Recognition of a DUF4258 protein by a nanobody

The target was a bacterial DUF4258 domain-containing protein: MKHTHYFETDVLHRRPEIKLEWLEEAILYPDKKAVQENGRIRFWKWIDEAQKYLRVITLEDGETIHNAFFDRGFKR

The starting nanobody, numbered sequentially along its chain, was: DVQLVESGGGLVQAGGSLGLSCAASGTTFGIALMGWYRQAPGKQREMVATSFLSILIRYADSAKGRFTISRDNAKNTVYLQMNSLKPEDTAVYYCNYKGNRDGLGVVEYWGQGTQVTVSS

Folding the sequences together gives this model.
């Protein structure tokens, strides 16, 4: 898979309601961060505009946002 | 440790163009906020351009329409293409990394800078 622009395009296509600024906030200033056994990294951020927690997941390589969505099940 | 190394600076005549590069080692910056800043003698360091994910891009008013930030994550490098250069663009240009590293929280790194001199 070519890595240039892949994950930005993929995330925006799947979740058009998610603003790019929210992705930046979640990655830079998360409310919680967790590293999984497979090396993927999860970031959570409360988004006031949406009244929901945003979860952002990156791959271990640090080059790819794997997914982003509002996490209705997240508990603080 | 993370190192940022700028290159591409030099002397150029007004109206000319110059391309700067910033290579990172010790980290990947695909999800980091990367930026270019500059500082002229006797002035405060100011933002020129920033890029998050290659698509959330911000420019200072002085750079809009003349400068273009881009990044190549495979090479771990961020670029600044500067066109229509003016003597007031003369400054040391610095690369900036702002990211969230596991175990460290939000961290910020600066390069050593590269001199750009625009002669009239």
């Amino acid at each position: 898979m070519k890595h240039t622009h892949y994950f930005e395009t993929d995330v925006l296509h799947r979740r058009p309601e998610i603003k790019l600024e929210w992705l930046e906030e979640a990655i830079l200033y998360p409310d919680k961060k967790a590293v999984q056994e497979n090396g993927r990294i999860r970031f959570w951020k409360w988004i006031d505009e949406a009244q929901k927690y945003l979860r952002v997941i990156t791959l271990e390589d640090g080059e790819t946002i794997h997914n982003a969505f509002f996490d209705r099940g997240f508990k603080r | 440790d993370v190192q940022l190394v700028e290159s591409g600076g030099g002397l150029v005549q007004a109206g000319g163009s110059l391309g700067l590069s910033c290579a990172a080692s010790g980290t990947t910056f695909g999800i980091a906020l990367m930026g270019w800043y500059r500082q002229a003698p006797g002035k405060q360091r100011e933002m020129v351009a920033t890029s998050f994910l290659s698509i959330l891009i911000r420019y200072a008013d002085s750079a809009k329409g003349r400068f273009t930030i881009s990044r190549d994550n495979a090479k771990n490098t961020v670029y600044l293409q500067m066109n229509s250069l003016k003597p007031e663009d003369t400054a040391v240009y610095y690369c900036n990394y702002k990211g969230n590293r596991d175990g460290l929280g939000v961290v910020e790194y600066w390069g050593q800078g590269t001199q750009v001199t625009v002669s009239s």

All structures and outcomes described here were computed, and none was confirmed by experiment.

In the first trial, binding after the nanobody substitutions I55L, L56W, N100T and R101V was predicted to be weaker. I55 and L56 had rested against target L20, while N100 had hydrogen-bonded to target K33 and the backbone of I27 and L28. A bulky tryptophan or a short threonine could have disturbed these contacts, but the variant could not be placed reliably. The starting design remained the parent sequence, replaced only when a trial improved on it.

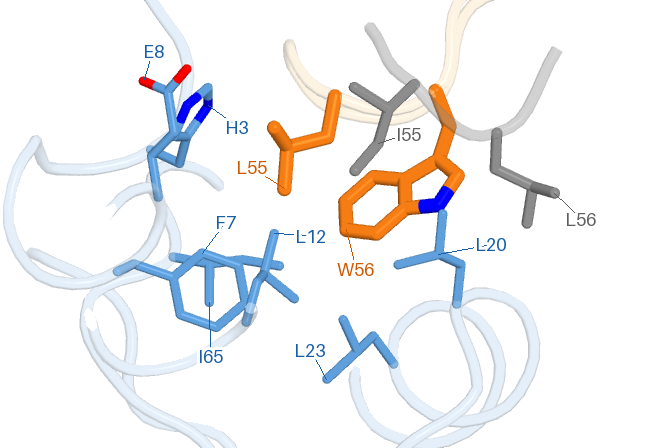
L56W and I55L near target L12, L20 and L23, with old side chains gray, new ones orange and target residues blue. Throughout, dashed lines are the polar contacts of just the one model drawn; the text goes by what most predictions agree on, which may be fewer bonds.

With F52W, S54T, I55Y and L56Y, modelling suggested that the binder might well hold the target less avidly. F52 had lain against L23, E24 and I27 of a target helix, with I55 and L56 alongside at target L20. Enlarging these neighbours together may have crowded the helix, although no dependable complex emerged to show it.

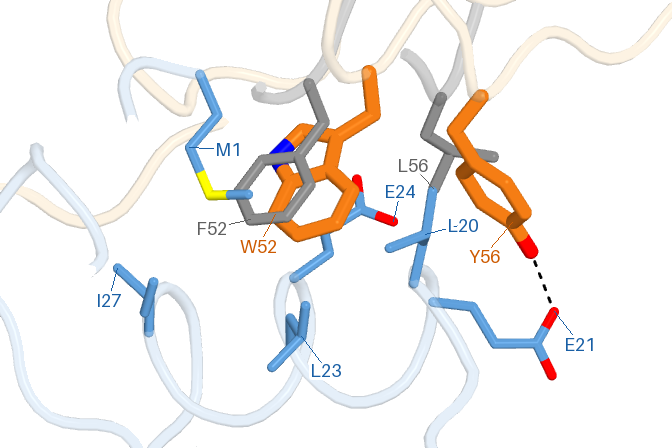
F52W and L56Y beside target L20, E21, L23, E24 and I27.

L53Q registered as a possibly neutral change in predicted affinity. The leucine had packed against target E8 and I65, whereas glutamine hydrogen-bonded to the backbone of target E63. The polar contact plausibly compensated for the lost packing, and the substitution was not retained.

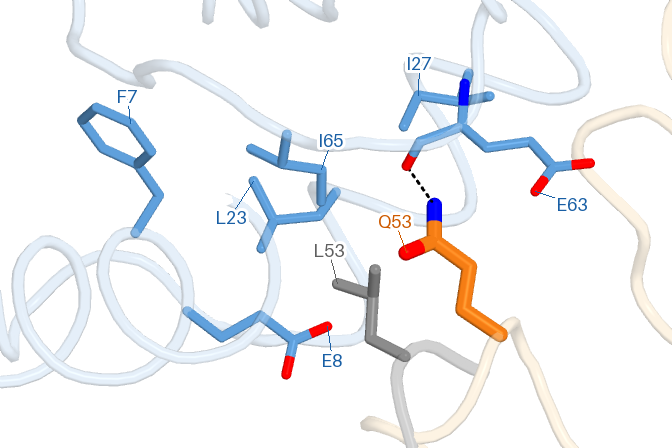
L53Q among target E8, E63 and I65.

Binding after T28V, F52H and D102Y was computed to be weaker. Histidine offered less hydrophobic surface than F52 had presented to the helix, and tyrosine could not reproduce the salt bridge from D102 to target K33. T28 had made no consistent contact. The variant's position was uncertain, leaving the cause unresolved.

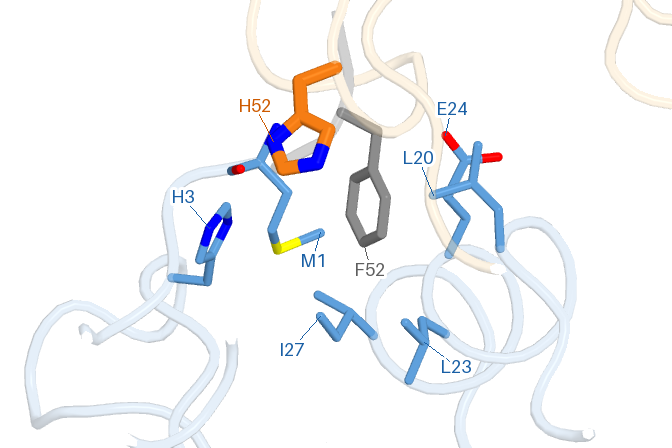
F52H facing target L23, E24 and I27.

With I31F and L53F, the binder was expected to hold the target much as before. Position 31 exchanged its packing on target I27 and T58 for packing on E63, while position 53 kept target E8 and lost I65. Both rings seemed to be accommodated without net benefit, and neither was kept.

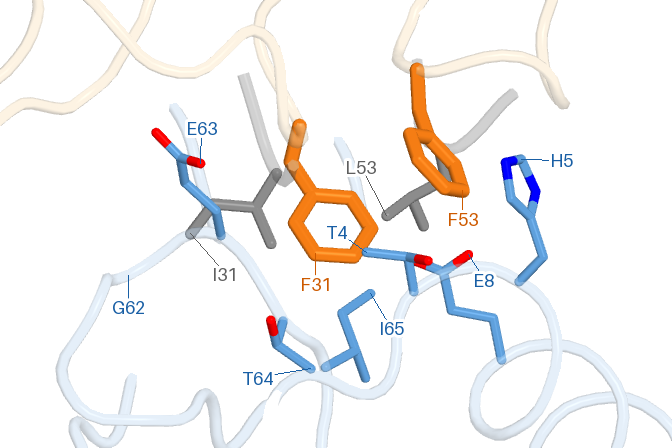
I31F and L53F near target E8, E63 and I65.

The combination of F52S, L53K, I55V and R101Y signalled a possible loss of predicted affinity. In the parent sequence, F52, L53 and I55 had covered hydrophobic target residues including L20, L23, I27 and I65. Smaller or charged replacements probably thinned this nonpolar face of CDR2, though the new contacts could not be established.

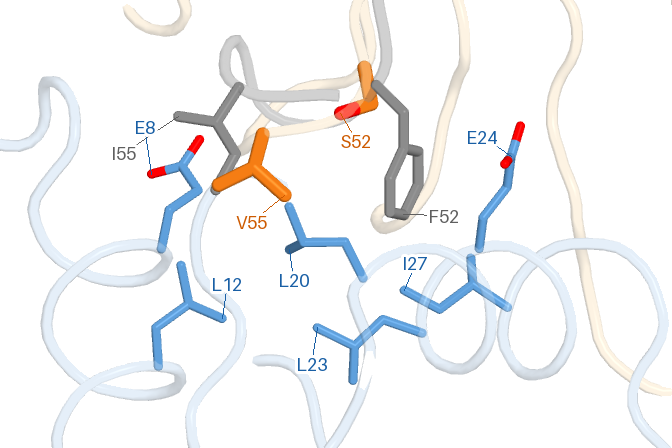
I55V and F52S laid onto the parent's pose, near target L20, L23, E24 and I27.

Binding after L33G, S54R, R58E and V106N was weaker in the prediction, which gave no trustworthy bound arrangement. L33 and V106 had both packed against target L28, and R58 had formed a salt bridge with target E24. Stripping nonpolar surface from the former site and facing the latter with a like charge were both plausible penalties.

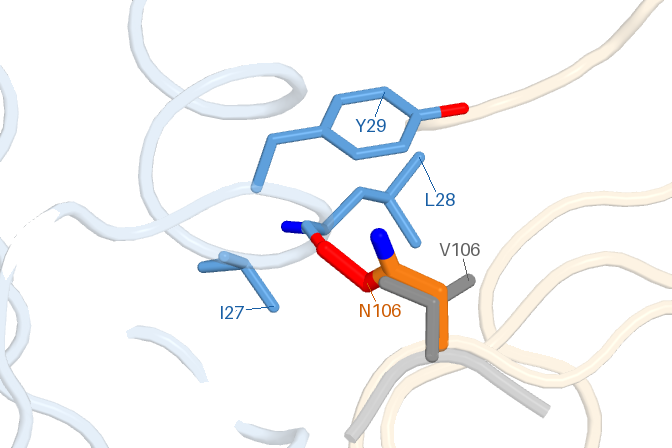
V106N beside target I27, L28 and Y29.

With I31L alone, the prediction was that the binder might well bind more avidly. Isoleucine had contacted target I27 and T58; leucine retained I27 and reached E63 and I65 in place of T58. The side chains are isomers, so the gain probably came from shape, with the branch lying one carbon farther from the backbone. I31L entered the parent sequence.

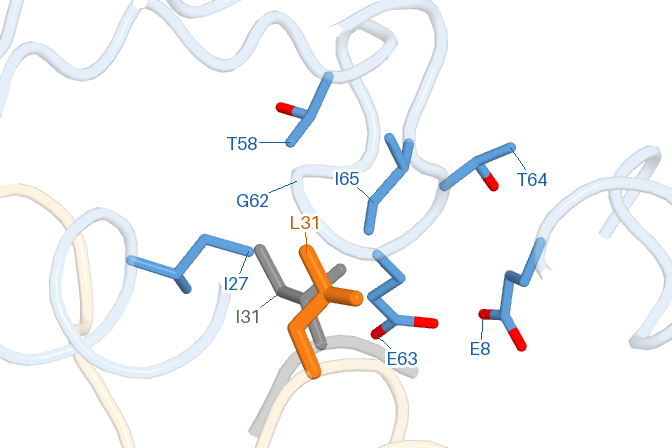
I31L among target I27, T58, E63 and I65.

L31N pointed to a possible fall in computed affinity. Asparagine still touched target I27 and E63 and added a hydrogen bond to the G62 backbone, but lost I65. Elsewhere, binder L53 gained target I65, while binder N100 gained packing on target L28 and lost its bond to the I27 backbone. The new hydrogen bond apparently did not repay the cost of placing an amide against nonpolar side chains.

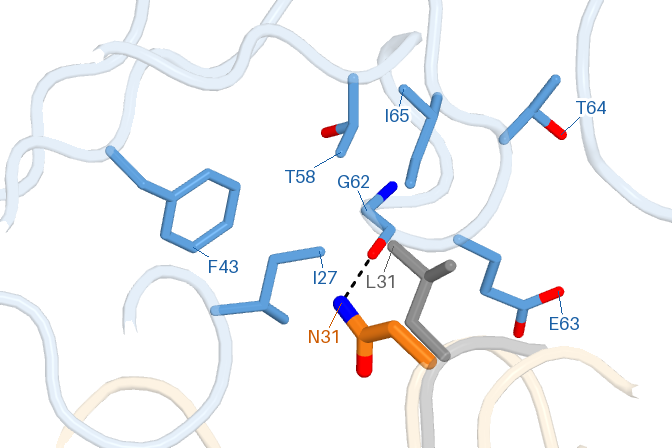
L31N near target I27, G62, E63 and I65.

Binding after L31D, G99R and V106L was predicted to be much weaker. Aspartate put a charge where leucine had met target I27, I65 and the acidic E63, and arginine added bulk where glycine had only grazed target L28. Repulsion or crowding could account for the loss, but no reliable structure distinguished them.

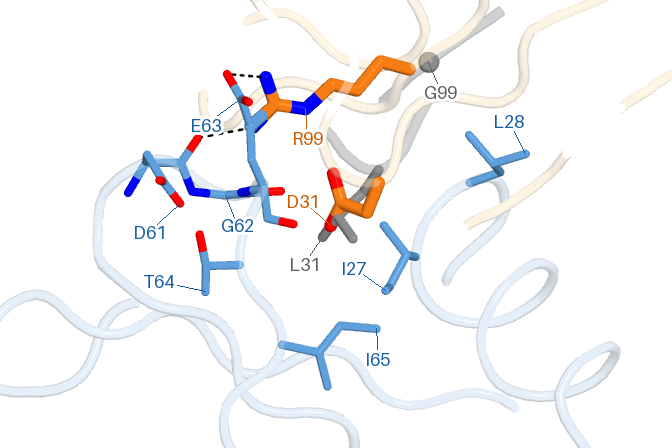
L31D and G99R with target I27, L28, E63 and I65.

With L56R and V106Y, the modelled binder appeared to bind about as well as before. R56 preserved packing on target L20 and E21 and formed a salt bridge with E24, but binder R58 lost its own, suggesting a simple exchange of partners. Y106 kept target Y29 and gave up L28. Binder L33 also gained contact with target E24, while N100 lost its bond to the target I27 backbone. The parent sequence stood.

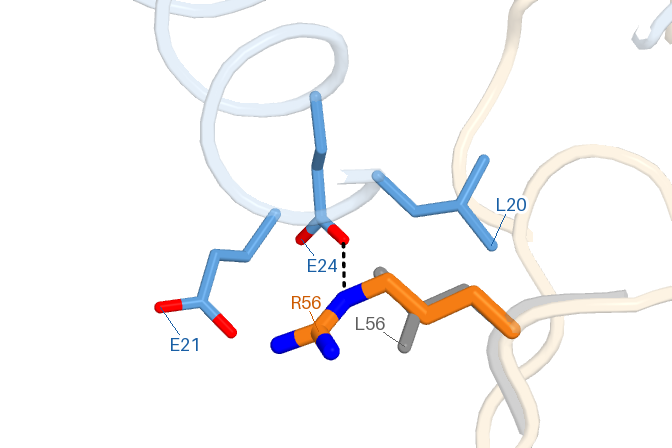
L56R beside target L20, E21 and E24.

L53V appeared to leave predicted affinity essentially unchanged. Leucine had packed against target E8, which the shorter valine scarcely reached. As with glutamine and phenylalanine earlier, the result suggested that the leucine's particular contacts were dispensable. Valine was not adopted.

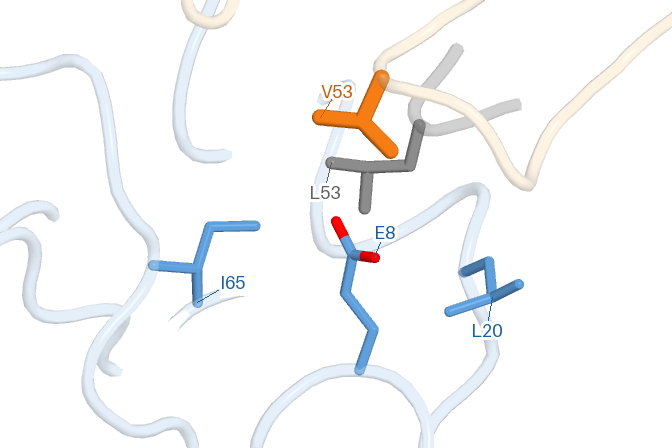
L53V near target E8, L20 and I65.

Binding after L53I, D102E and V106L was computed to be stronger. I53 still packed against target E8, and L106 against target L28 and Y29, while E102 only brushed target K33, with which aspartate had formed a salt bridge. These contacts did not explain the gain. All three substitutions passed into the parent sequence.

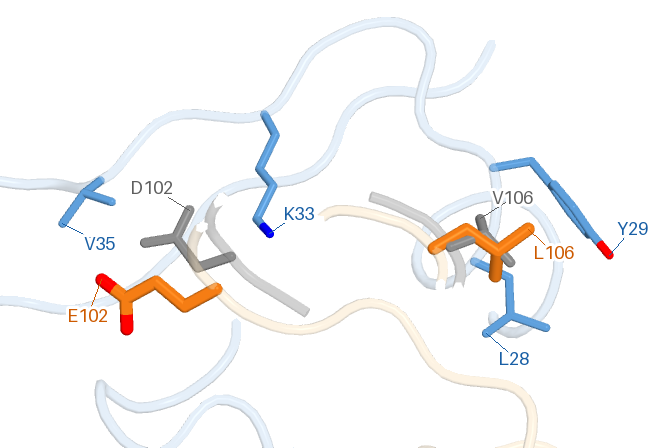
V106L and D102E with target L28, Y29, K33 and V35.

With F52W and G99A, the calculation indicated that the binder might well grip the target more tightly. In the current parent, F52 had touched target L23 and E24, and the broader indole reached I27 as well. A99, like glycine, only grazed target L28, and binder L106 lost its contact there. Fuller coverage of the helix was a likely but unisolated cause, and it suggested that the second trial's loss had depended on the substitutions accompanying F52W. Both changes were carried forward.

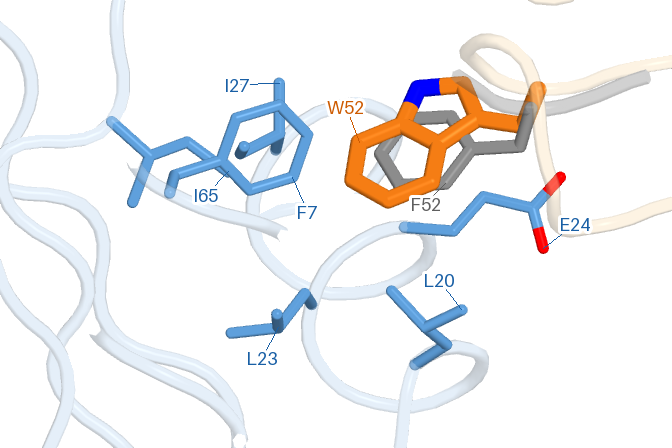
F52W against target L20, L23, E24 and I27.

L31F, S54T and N100D together signalled a possibly large loss of predicted affinity, without a credible bound geometry. L31 had fitted against target I27, E63 and I65, while S54 had lacked a steady partner. N100 had hydrogen-bonded to target K33 and the L28 backbone, and aspartate lacks the amide needed to donate to a backbone carbonyl. Phenylalanine at position 31 had been tolerated earlier, but here it displaced the preferred leucine, so either change could have contributed.

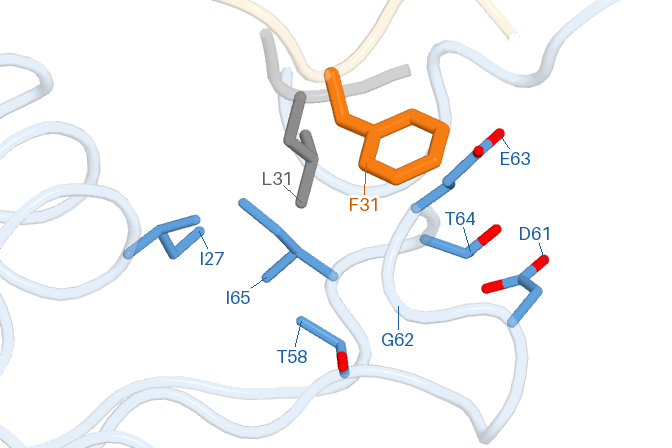
L31F superimposed on the parent's pose, near target I27, T58, E63 and I65.

Binding after I53R, R58K, R101K and L106D was expected to be far weaker. I53 had packed against target F7 and E8, and L106 against target Y29, so charged groups replaced the nonpolar partners of aromatic rings. Lysine kept the charge of R58 but perhaps not its reach to target E24. The complex was too uncertain to separate these effects.

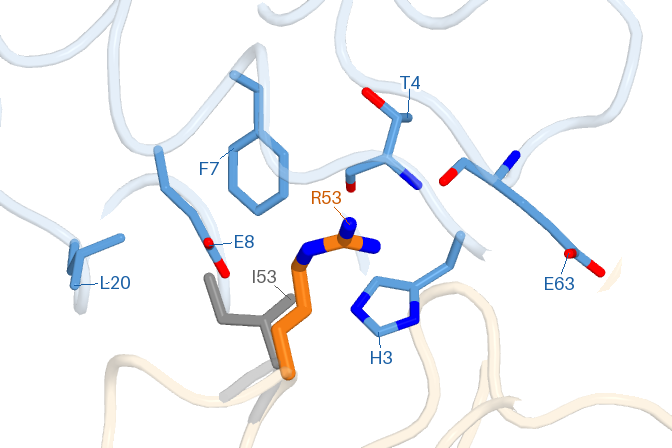
I53R laid onto the parent's pose, near target F7, E8 and L20.

With L33F, I53L and I55F, the binder seemed likely to bind far less avidly, according to the prediction. Leucine at position 53 had been accommodated before, which cast more suspicion on the rings replacing L33, against target L28, and I55, against target L20. These sites may have lacked room for aromatic side chains, though no settled placement confirmed this.

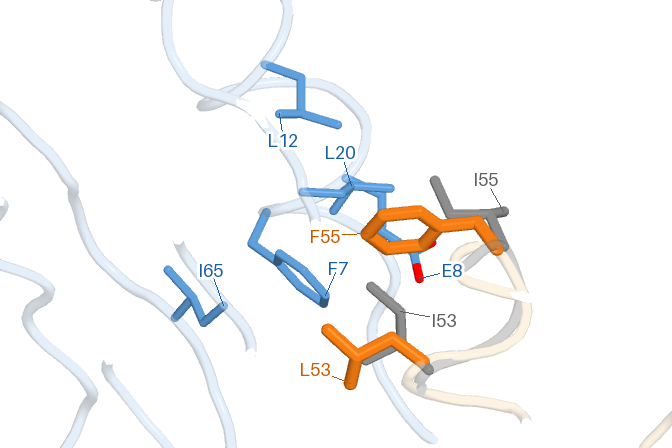
I55F and I53L superimposed on the parent's pose, among target F7, E8, L12 and L20.

F29L, N100Q, E102I and G103V registered as a possible gain in predicted affinity. Q100 preserved the hydrogen bonds to target K33 and the L28 backbone and added packing on K33. Where glutamate had barely reached the target, I102 packed against V35 and I41 and bonded through its backbone to K33. The backbones of binder S54 and R101 gained hydrogen bonds to target Y6 and K33, respectively, while L31 lost target I65. L29 and V103 made no steady contact, so positions 100 and 102 offered the most direct explanation, although none was tested alone. All four substitutions were kept.

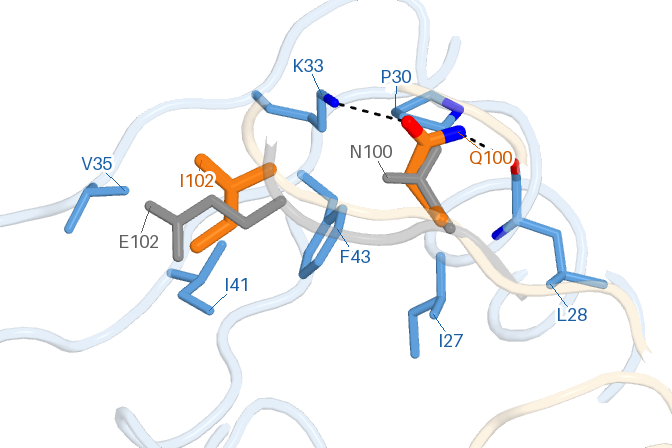
N100Q and E102I with target L28, P30, K33, V35 and I41.

The best design carried F29L, I31L, F52W, L53I, G99A, N100Q, E102I, G103V and V106L, and was predicted to bind far better than the start, through a confidently modelled interface: DVQLVESGGGLVQAGGSLGLSCAASGTTLGLALMGWYRQAPGKQREMVATSWISILIRYADSAKGRFTISRDNAKNTVYLQMNSLKPEDTAVYYCNYKAQRIVLGLVEYWGQGTQVTVSS

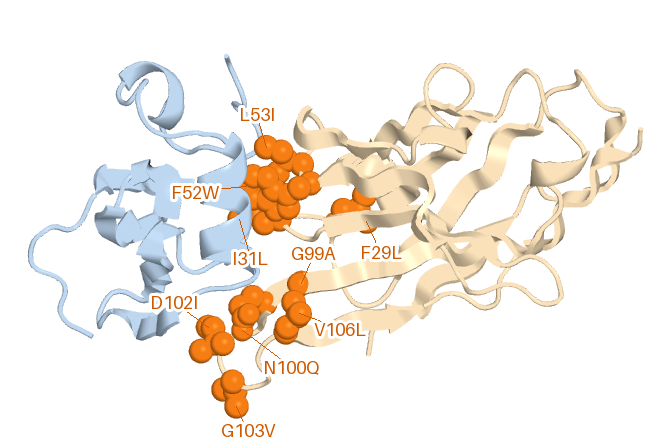
The whole final complex, with the target pale blue, the binder pale orange and side chains that differ from the start as orange spheres.

Overall, the predictions favored a closely fitted hydrophobic surface along the target helix from L20 to L28. On the binder, this meant leucine at position 31 against target I27, a large aromatic at 52, and aliphatic side chains at 33, 55 and 56, with a nearby arginine to pair with target E24. In CDR3 they favored an amide at 100, linking the target L28 backbone and K33, and aliphatic residues at 102 and 106 against target V35, I41 and Y29. A salt bridge to K33 was dispensable, and binder position 53 accepted varied uncharged side chains.

The predictions disfavored polar or charged residues at binder position 31 and, on the less certain evidence of combined substitutions, a smaller residue at 52, aromatics at 33 or 55, loss of the amide at 100, and charges at 53 or 106.